Biochemist: A tryptophan near the start of the chain stands out in this site on a DUF4376 domain-containing protein from Devosiaceae. The binder is a helical minibinder of 63 residues.

Target: MAEDWSKVAQEVEAALASIGDVSQPNGYPATIRRVVPGTPDPSTPWIPTEPTITYTPVIALQSDKELRDINGTLIGMTKRTVTISGAAGIAPTDDDTILLGEALTFADAADDATHAWEEIQAVRALSPAGIAVLYDLDLAL

Starting binder: MSEEEEDEIMAFLLKSLKKLSKDGKKELIYMISDAARDGSPDSWEEALKFVEENKVIKEEENQ

Backbone model:
């Protein structure tokens, strides 16, 4: 059975967009922030290069997940997770950070420092046939 | 359960999102995330039952 998994990912994106309340009619906004270290020039390796910072707006769904031990037994704790679509335009990693509640496409250095960027502890991708349909992001508690 | 069987169920569940209310969409996404993390056939079956019990019956309303 051949599935169009890219279309399935777009259906996930549309579903996330439709979940928002009246104040968020296009879904709950968030921003994935990525910092890519600069690569030093081999001829002047003592001169540091500037990192590249990108901001990718995404539609996010927060949830609390109950924690389990290695035997699958509930341990009475929860962690926050965030789900985004595979069609969000970025494949997040645990080196990225996330801002919940605001969709930024650009921020200067002062604005960047004022936002509550949360660390991403782990990323799970549901990727049938190698095509991500959604990502689950485990956040720091 | 085989990877192909999980993929077929996942496709059906995700394509069913448009048939659910906003609260239903949230719950189904949570259930799919849990099933993928757990890997148990029971978790996938629970999500399938949820879809059948909670789909919005708009296309049948005006018969």
């Amino acid at each position: 059975m051949a599935e169009d998994w890219s279309k399935v990912a777009q259906e996930v994106e549309a579903a996330l967009a439709s979940i928002g309340d009246v104040s968020q009619p296009n879904g709950y906004p968030a921003t994935i922030r990525r910092v890519v270290p600069g690569t030093p020039d081999p001829s002047t390796p003592w001169i540091p290069t500037e990192p590249t910072i990108t901001y990718t707006p995404v539609i996010a769904l927060q949830s609390d997940k109950e924690l389990r031990d290695i035997n699958g037994t509930l341990i009475g704790m929860t962690k926050r997770t965030v789900t985004i679509s595979g069609a969000a335009g970025i494949a997040p990693t645990d080196d990225d950070t996330i801002l919940l509640g605001e969709a930024l496409t650009f921020a200067d250095a002062a604005d960047d420092a004022t936002h509550a960027w949360e660390e991403i502890q782990a990323v799970r991708a549901l990727s049938p046939a190698g095509i991500a349909v959604l990502y689950d992001l485990d956040l720091a508690l | 359960m085989s990877e192909e069987e999980e993929d077929e169920i996942m496709a059906f569940l995700l394509k069913s999102l448009k048939k659910l209310s906003k609260d239903g969409k949230k719950e189904l996404i949570y259930m799919i995330s849990d099933a993928a993390r757990d890997g148990s056939p029971d978790s996938w079956e629970e999500a399938l039952k949820f879809v059948e019990e909670n789909k919005v019956i708009k296309e049948e309303e005006n018969q």

Structural biologist: That is the target's W5, which lies against the binder's first helix. The second helix runs past the target's I19 and across its strands. All structures and verdicts on binding here come from computation, not experiment.

Biochemist: The first round changes D to N at position 7 and Y to L at position 30. What happens?

Structural biologist: The modelled interaction holds steady, so the start remains the working design. N7 rests on the target's W5 and P128, as D7 does. L30 keeps the tyrosine's contacts with the target's L61 and S63 but loses its hydrogen bond to the Q62 backbone.

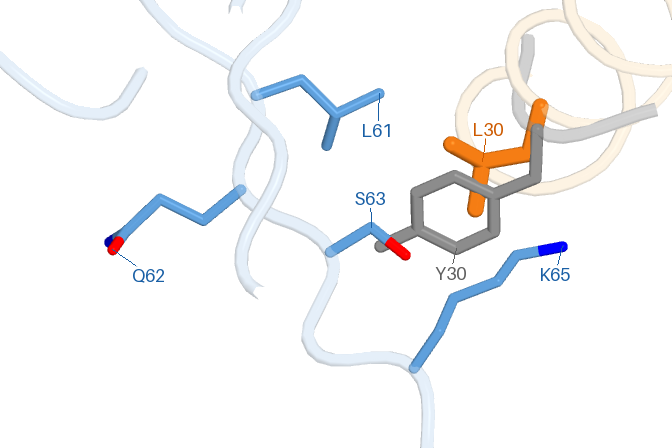
Y to L at position 30 near the target's L61, Q62 and S63, with the old side chain gray, the new one orange and target residues blue. Here and below, any dashes link polar atoms that lie close in one sampled model; the text goes by what most predictions agree on, which may be fewer bonds.

Biochemist: And Y to L at position 30 with K to R at position 26?

Structural biologist: That scores level and is not kept. R26 covers the target's I19 and L61, as the lysine does. L30 again gives up the backbone hydrogen bond, which looks dispensable.

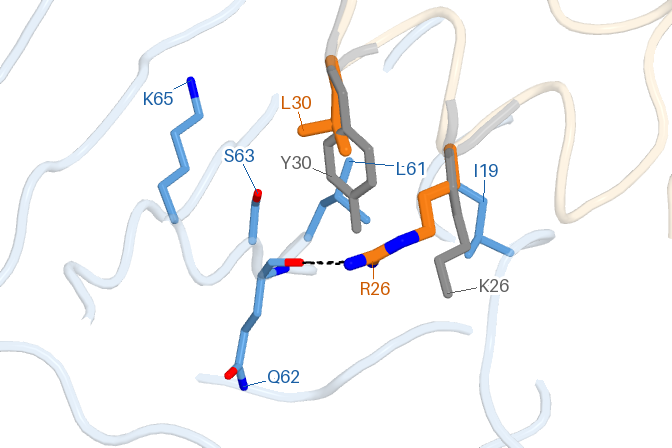
Y to L at position 30 and K to R at position 26, with the target's I19, L61 and S63.

Biochemist: What about L to W at position 14 and L to I at position 17?

Structural biologist: The modelled interaction gets weaker. Binder L14 sits against the target's V8, V12 and V133; tryptophan trades V133 for L134. I17 retains the target's A15 but loses V12. Contacts also disappear along the second helix, so the new shapes may disturb how the binder sits.

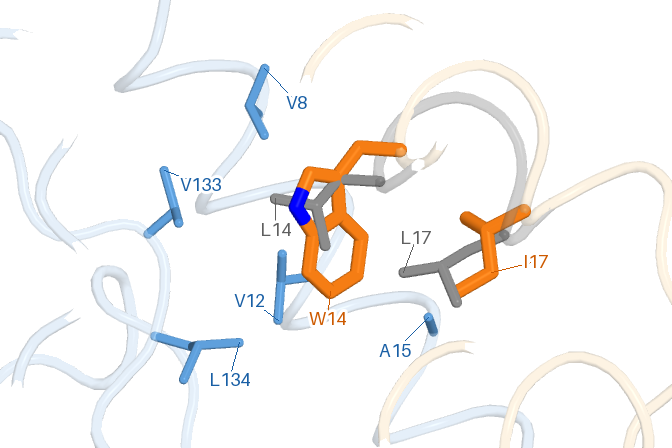
L to W at position 14 and L to I at position 17, with the target's V8, V12, A15 and V133.

Biochemist: Next come I to Y at position 29 and R to Q at position 37.

Structural biologist: They score far below the working design. Binder I29 contacts the target's L61 and T83. Tyrosine also reaches V12, L16 and I19 and hydrogen-bonds to the V12 backbone, but binder residues 17 and 30 lose contacts, perhaps through crowding. Q37 forfeits a salt bridge to the target's D138, so either substitution could contribute.

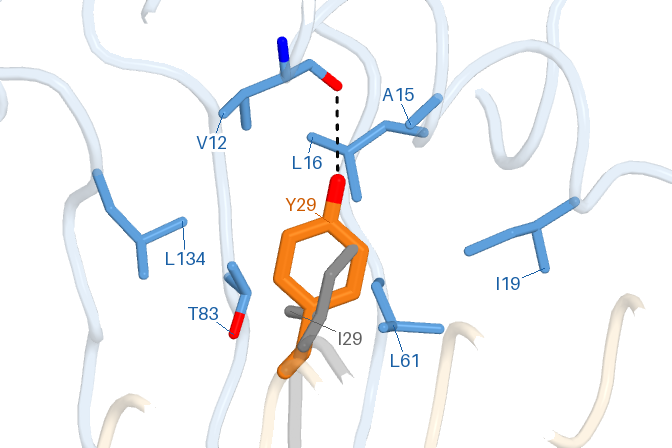
I to Y at position 29 among the target's V12, L16, I19, L61 and T83.

Biochemist: How do K to H at position 18 and K to P at position 25 fare?

Structural biologist: The modelled interaction weakens. Binder K18 only grazes the target's E11, and histidine finds no stable partner. K25 lies across the target's A15 and I19, while proline keeps just I19. Lacking a backbone NH, proline may also strain the second helix.

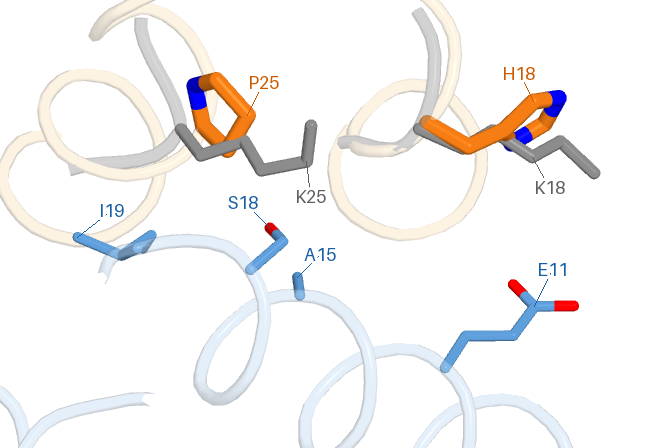
K to P at position 25 and K to H at position 18, with the target's E11, A15 and I19.

Biochemist: Suppose we take I to L at position 32 and S to T at position 33.

Structural biologist: The pair scores below the working design. Position 32 loses its faint touch on the target's L126. Binder S33 hydrogen-bonds to the target's D136, whereas threonine merely rests against it. That may cost more than a new salt bridge from binder R37 to D136 returns.

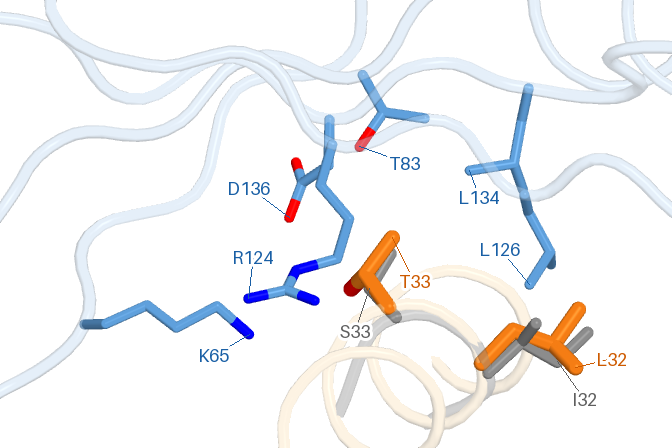
S to T at position 33 and I to L at position 32, with the target's L126 and D136.

Biochemist: What if L to W at position 14 accompanies I to L at position 32?

Structural biologist: The modelled interaction gets much weaker. W14 keeps all three target valines and adds L134, while L32 stays marginal and binder L17 loses the target's V12. The contacts hardly explain so large a drop, though both rounds with W14 suggest it is too bulky.

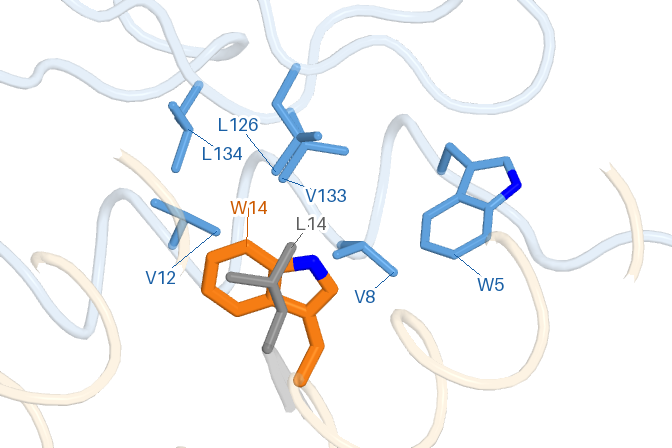
L to W at position 14 beside the target's V8, V12, V133 and L134.

Biochemist: And A to V at position 11 with I to L at position 29?

Structural biologist: This scores below the working design. V11 adds the target's P128 to alanine's contacts with E3 and W5, but binder D7 loses W5, possibly nudged away by the larger neighbour. L29 holds the target's L61 and lets go of T83, suggesting that branching matters there.

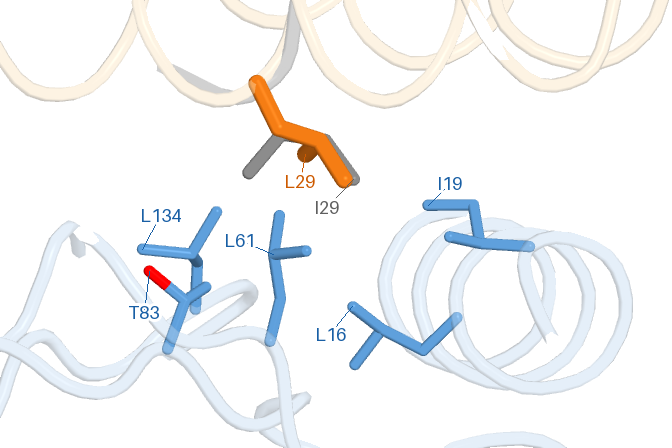
I to L at position 29 near the target's L61 and T83.

Biochemist: What comes of Y to L at position 30 with S to E at position 33?

Structural biologist: The modelled interaction gets stronger, and this becomes the working design. Serine bonds only to the target's D136. The longer glutamate forms a salt bridge with K65, replacing one from binder D34, hydrogen-bonds to T83 and touches L134, despite the like charge of D136. L30 retains only the target's S63. Since L30 appears in two level rounds, E33 is the likelier contributor, though it is never tested alone.

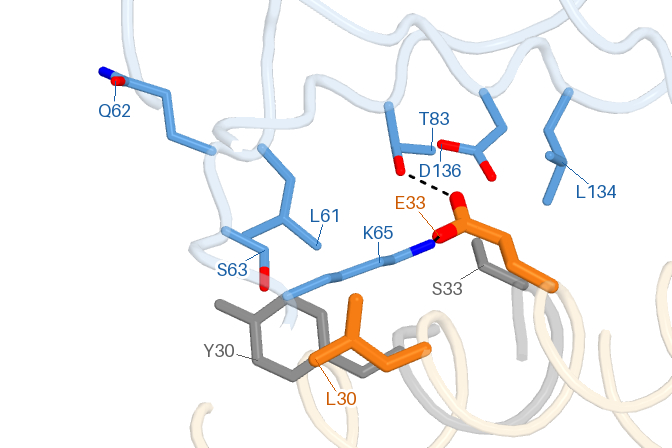
S to E at position 33 and Y to L at position 30, with the target's S63, K65, T83 and D136.

Biochemist: From there, what of K to R at position 26 and W to F at position 44?

Structural biologist: They score below the new working design. R26 gains a hydrogen bond to the target's Q62 backbone but leaves I19, and the first helix sheds contacts. Position 44, in the third helix, stays off the interface, so any effect is probably through the binder's fold.

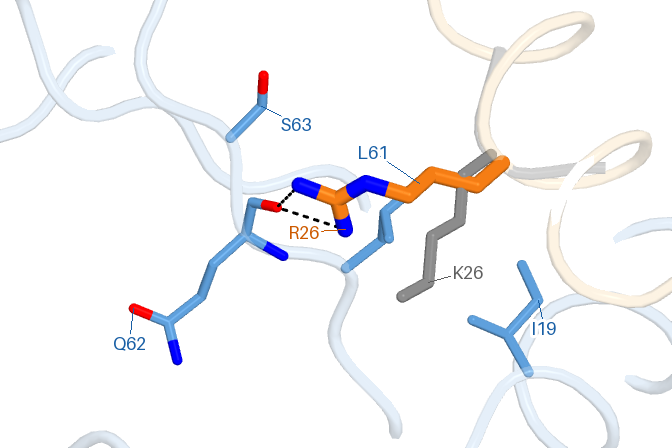
K to R at position 26 with the target's I19, L61 and Q62.

Biochemist: Then M to I at position 10 and E to R at position 33?

Structural biologist: The modelled interaction is essentially unchanged, and neither is adopted. I10 keeps the target's L126 and exchanges P128 for W5. R33 loses the target's K65 and T83 but hydrogen-bonds to T81 and lies against D136. Either arginine is tolerated or I10 offsets its cost.

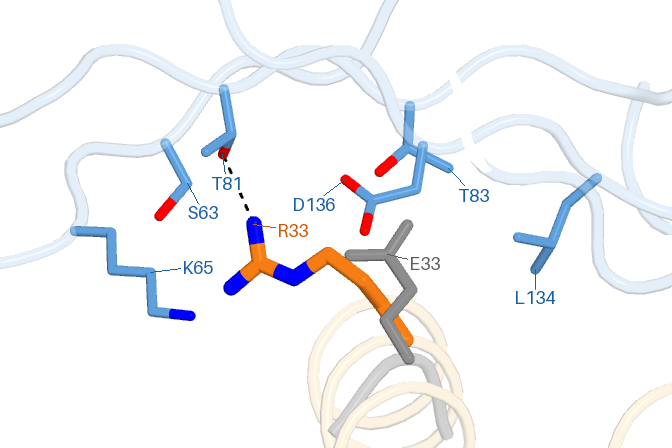
E to R at position 33 with the target's K65, T81, T83 and D136.

Biochemist: How about A to G at position 36 and R to Q at position 37?

Structural biologist: It is a tie, so the working design stays. Glycine loosens the contact with the target's L126. Glutamine only brushes R124, but removes a positive charge near the target's K65, K79 and R124, so loss and relief may cancel.

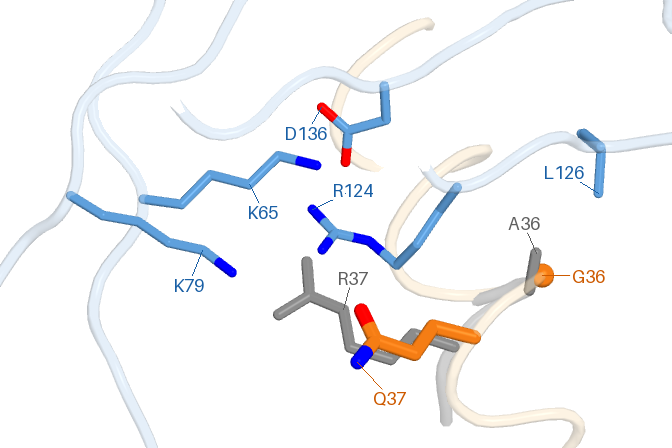
R to Q at position 37 and A to G at position 36, with the target's K79, R124 and L126.

Biochemist: Now take D to N at position 7 with M to I at position 10.

Structural biologist: Together they score above the working design, and both are carried forward. N7 keeps the target's W5 and P128 while shedding a charge. I10 again swaps P128 for W5 and retains L126. A neutral, more hydrophobic surface plausibly suits the target's indole ring, but each substitution also appears in a level round, so neither earns sole credit.

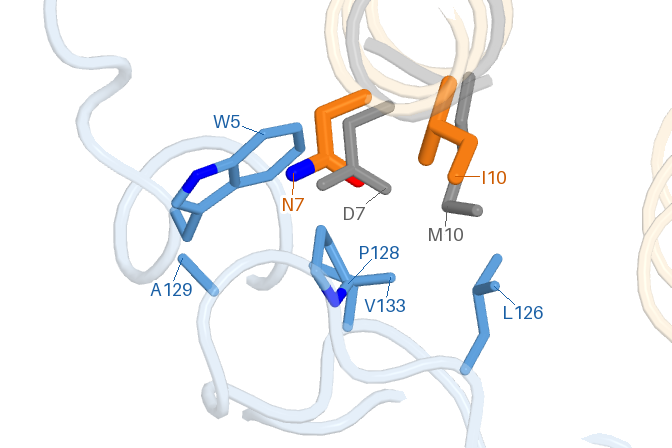
D to N at position 7 and M to I at position 10, with the target's W5, L126 and P128.

Biochemist: What do K to P at position 18 and E to R at position 46 do?

Structural biologist: They leave the modelled interaction about where it is and are set aside. Proline skims the target's E11 as lysine does, and position 46 has no lasting target contact with either charge.

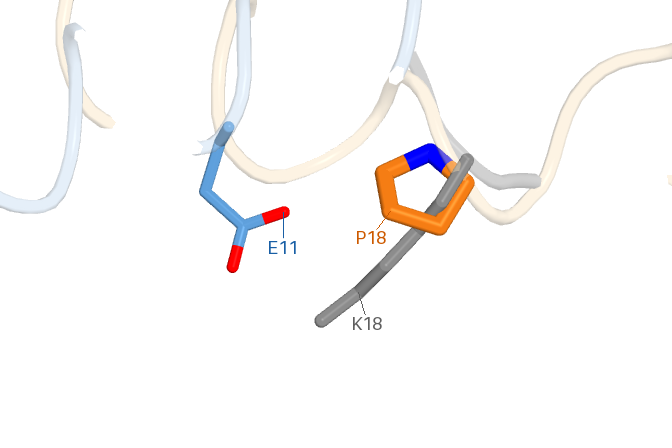
K to P at position 18 near the target's E11.

Biochemist: And K to P at position 18 with A to G at position 36?

Structural biologist: Here the modelled interaction gets weaker. Both positions remain peripheral, near the target's E11 and L126 respectively, so contacts offer no explanation. Two residues that are poor helix formers may be too much together.

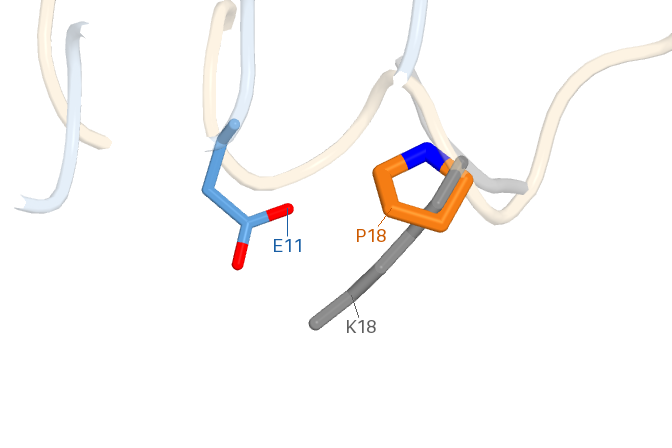
The proline replacing K at position 18, beside the target's E11.

Biochemist: What about K to L at position 26 and R to D at position 37?

Structural biologist: That scores on a par with the working design, which stays. L26 keeps the target's L61 but loses I19. D37 turns repulsion from the target's R124 into a salt bridge, yet sits near the acidic D136, so the effects may balance.

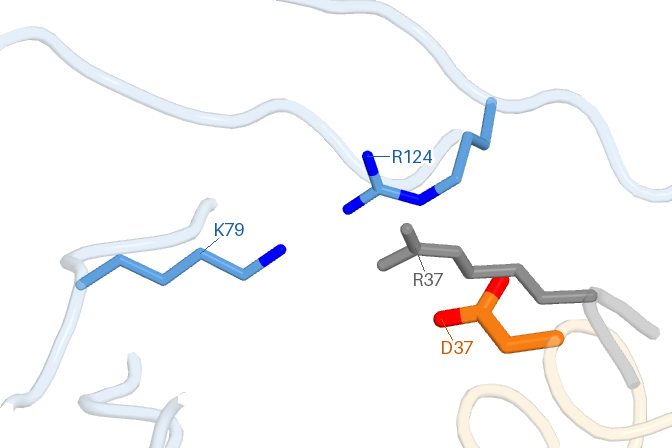
R to D at position 37 with the target's K79 and R124.

Biochemist: Consider I to V at position 29 and E to Q at position 33.

Structural biologist: The result falls below the working design. The smaller V29 still meets the target's L61 and T83. Q33 keeps the T83 hydrogen bond and adds one to the Y135 backbone, but loses the K65 salt bridge, a possible cause. Binder K22 also loses its bond to the target's G20 backbone.

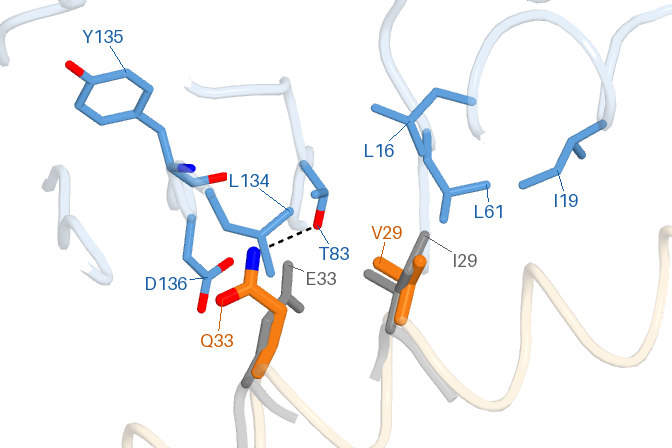
E to Q at position 33 and I to V at position 29, with the target's L61, T83 and Y135.

Biochemist: And I to Q at position 10 with E to L at position 33?

Structural biologist: The modelled interaction weakens. The polar Q10 keeps the target's L126 but loses W5. L33 lies against the target's T83, L134 and D136 without glutamate's salt bridge or hydrogen bond. Each substitution seems mismatched to its surroundings.

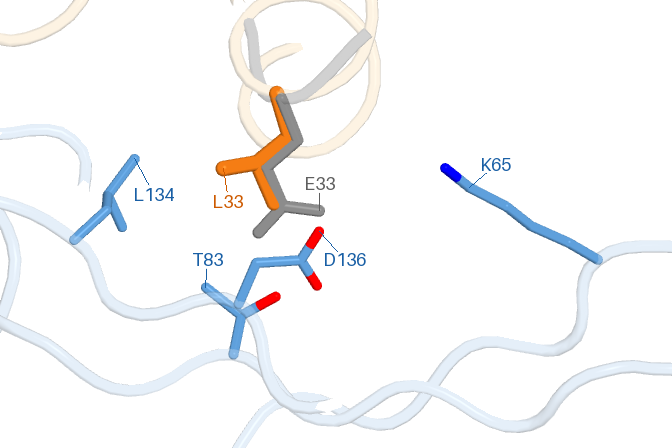
E to L at position 33 with the target's K65, T83, L134 and D136.

Biochemist: Which design comes out best overall?

Structural biologist: The one carrying N7, I10, L30 and E33. It scores far above the start, and its interface is predicted with confidence.

Final binder: MSEEEENEIIAFLLKSLKKLSKDGKKELILMIEDAARDGSPDSWEEALKFVEENKVIKEEENQ

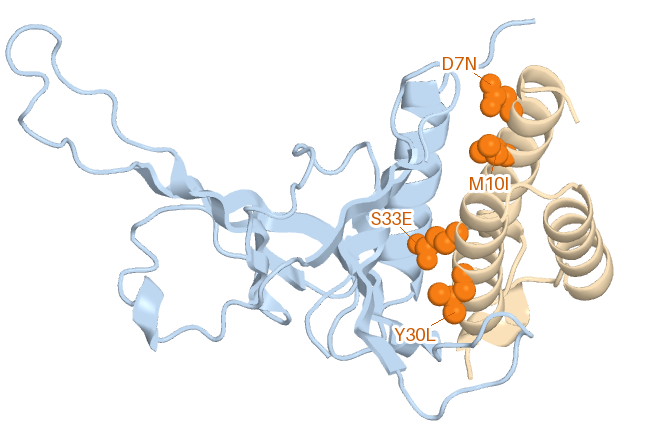
The final complex, with the target pale blue, the binder pale orange and side chains differing from the start as orange spheres.

Biochemist: So what does this target want from a binder?

Structural biologist: On the first helix, the predictions favor N7 with I10 and a small A11 around the target's W5, plus L14 against its valines. Binder K15 pairs with the target's E3, and L17 covers A15. On the second helix, they favor the long lysines at 22, 25 and 26 along the target's I19, isoleucine at 29 against L61 and T83, and glutamate at 33 reaching K65 and T83, though arginine may be tolerated there. Positions 30 and 37 appear more forgiving. Judging from paired substitutions, they favor avoiding aromatic bulk at 14 and 29, glutamine at 10, leucine or glutamine at 33, proline at 25, and proline at 18 combined with glycine at 36.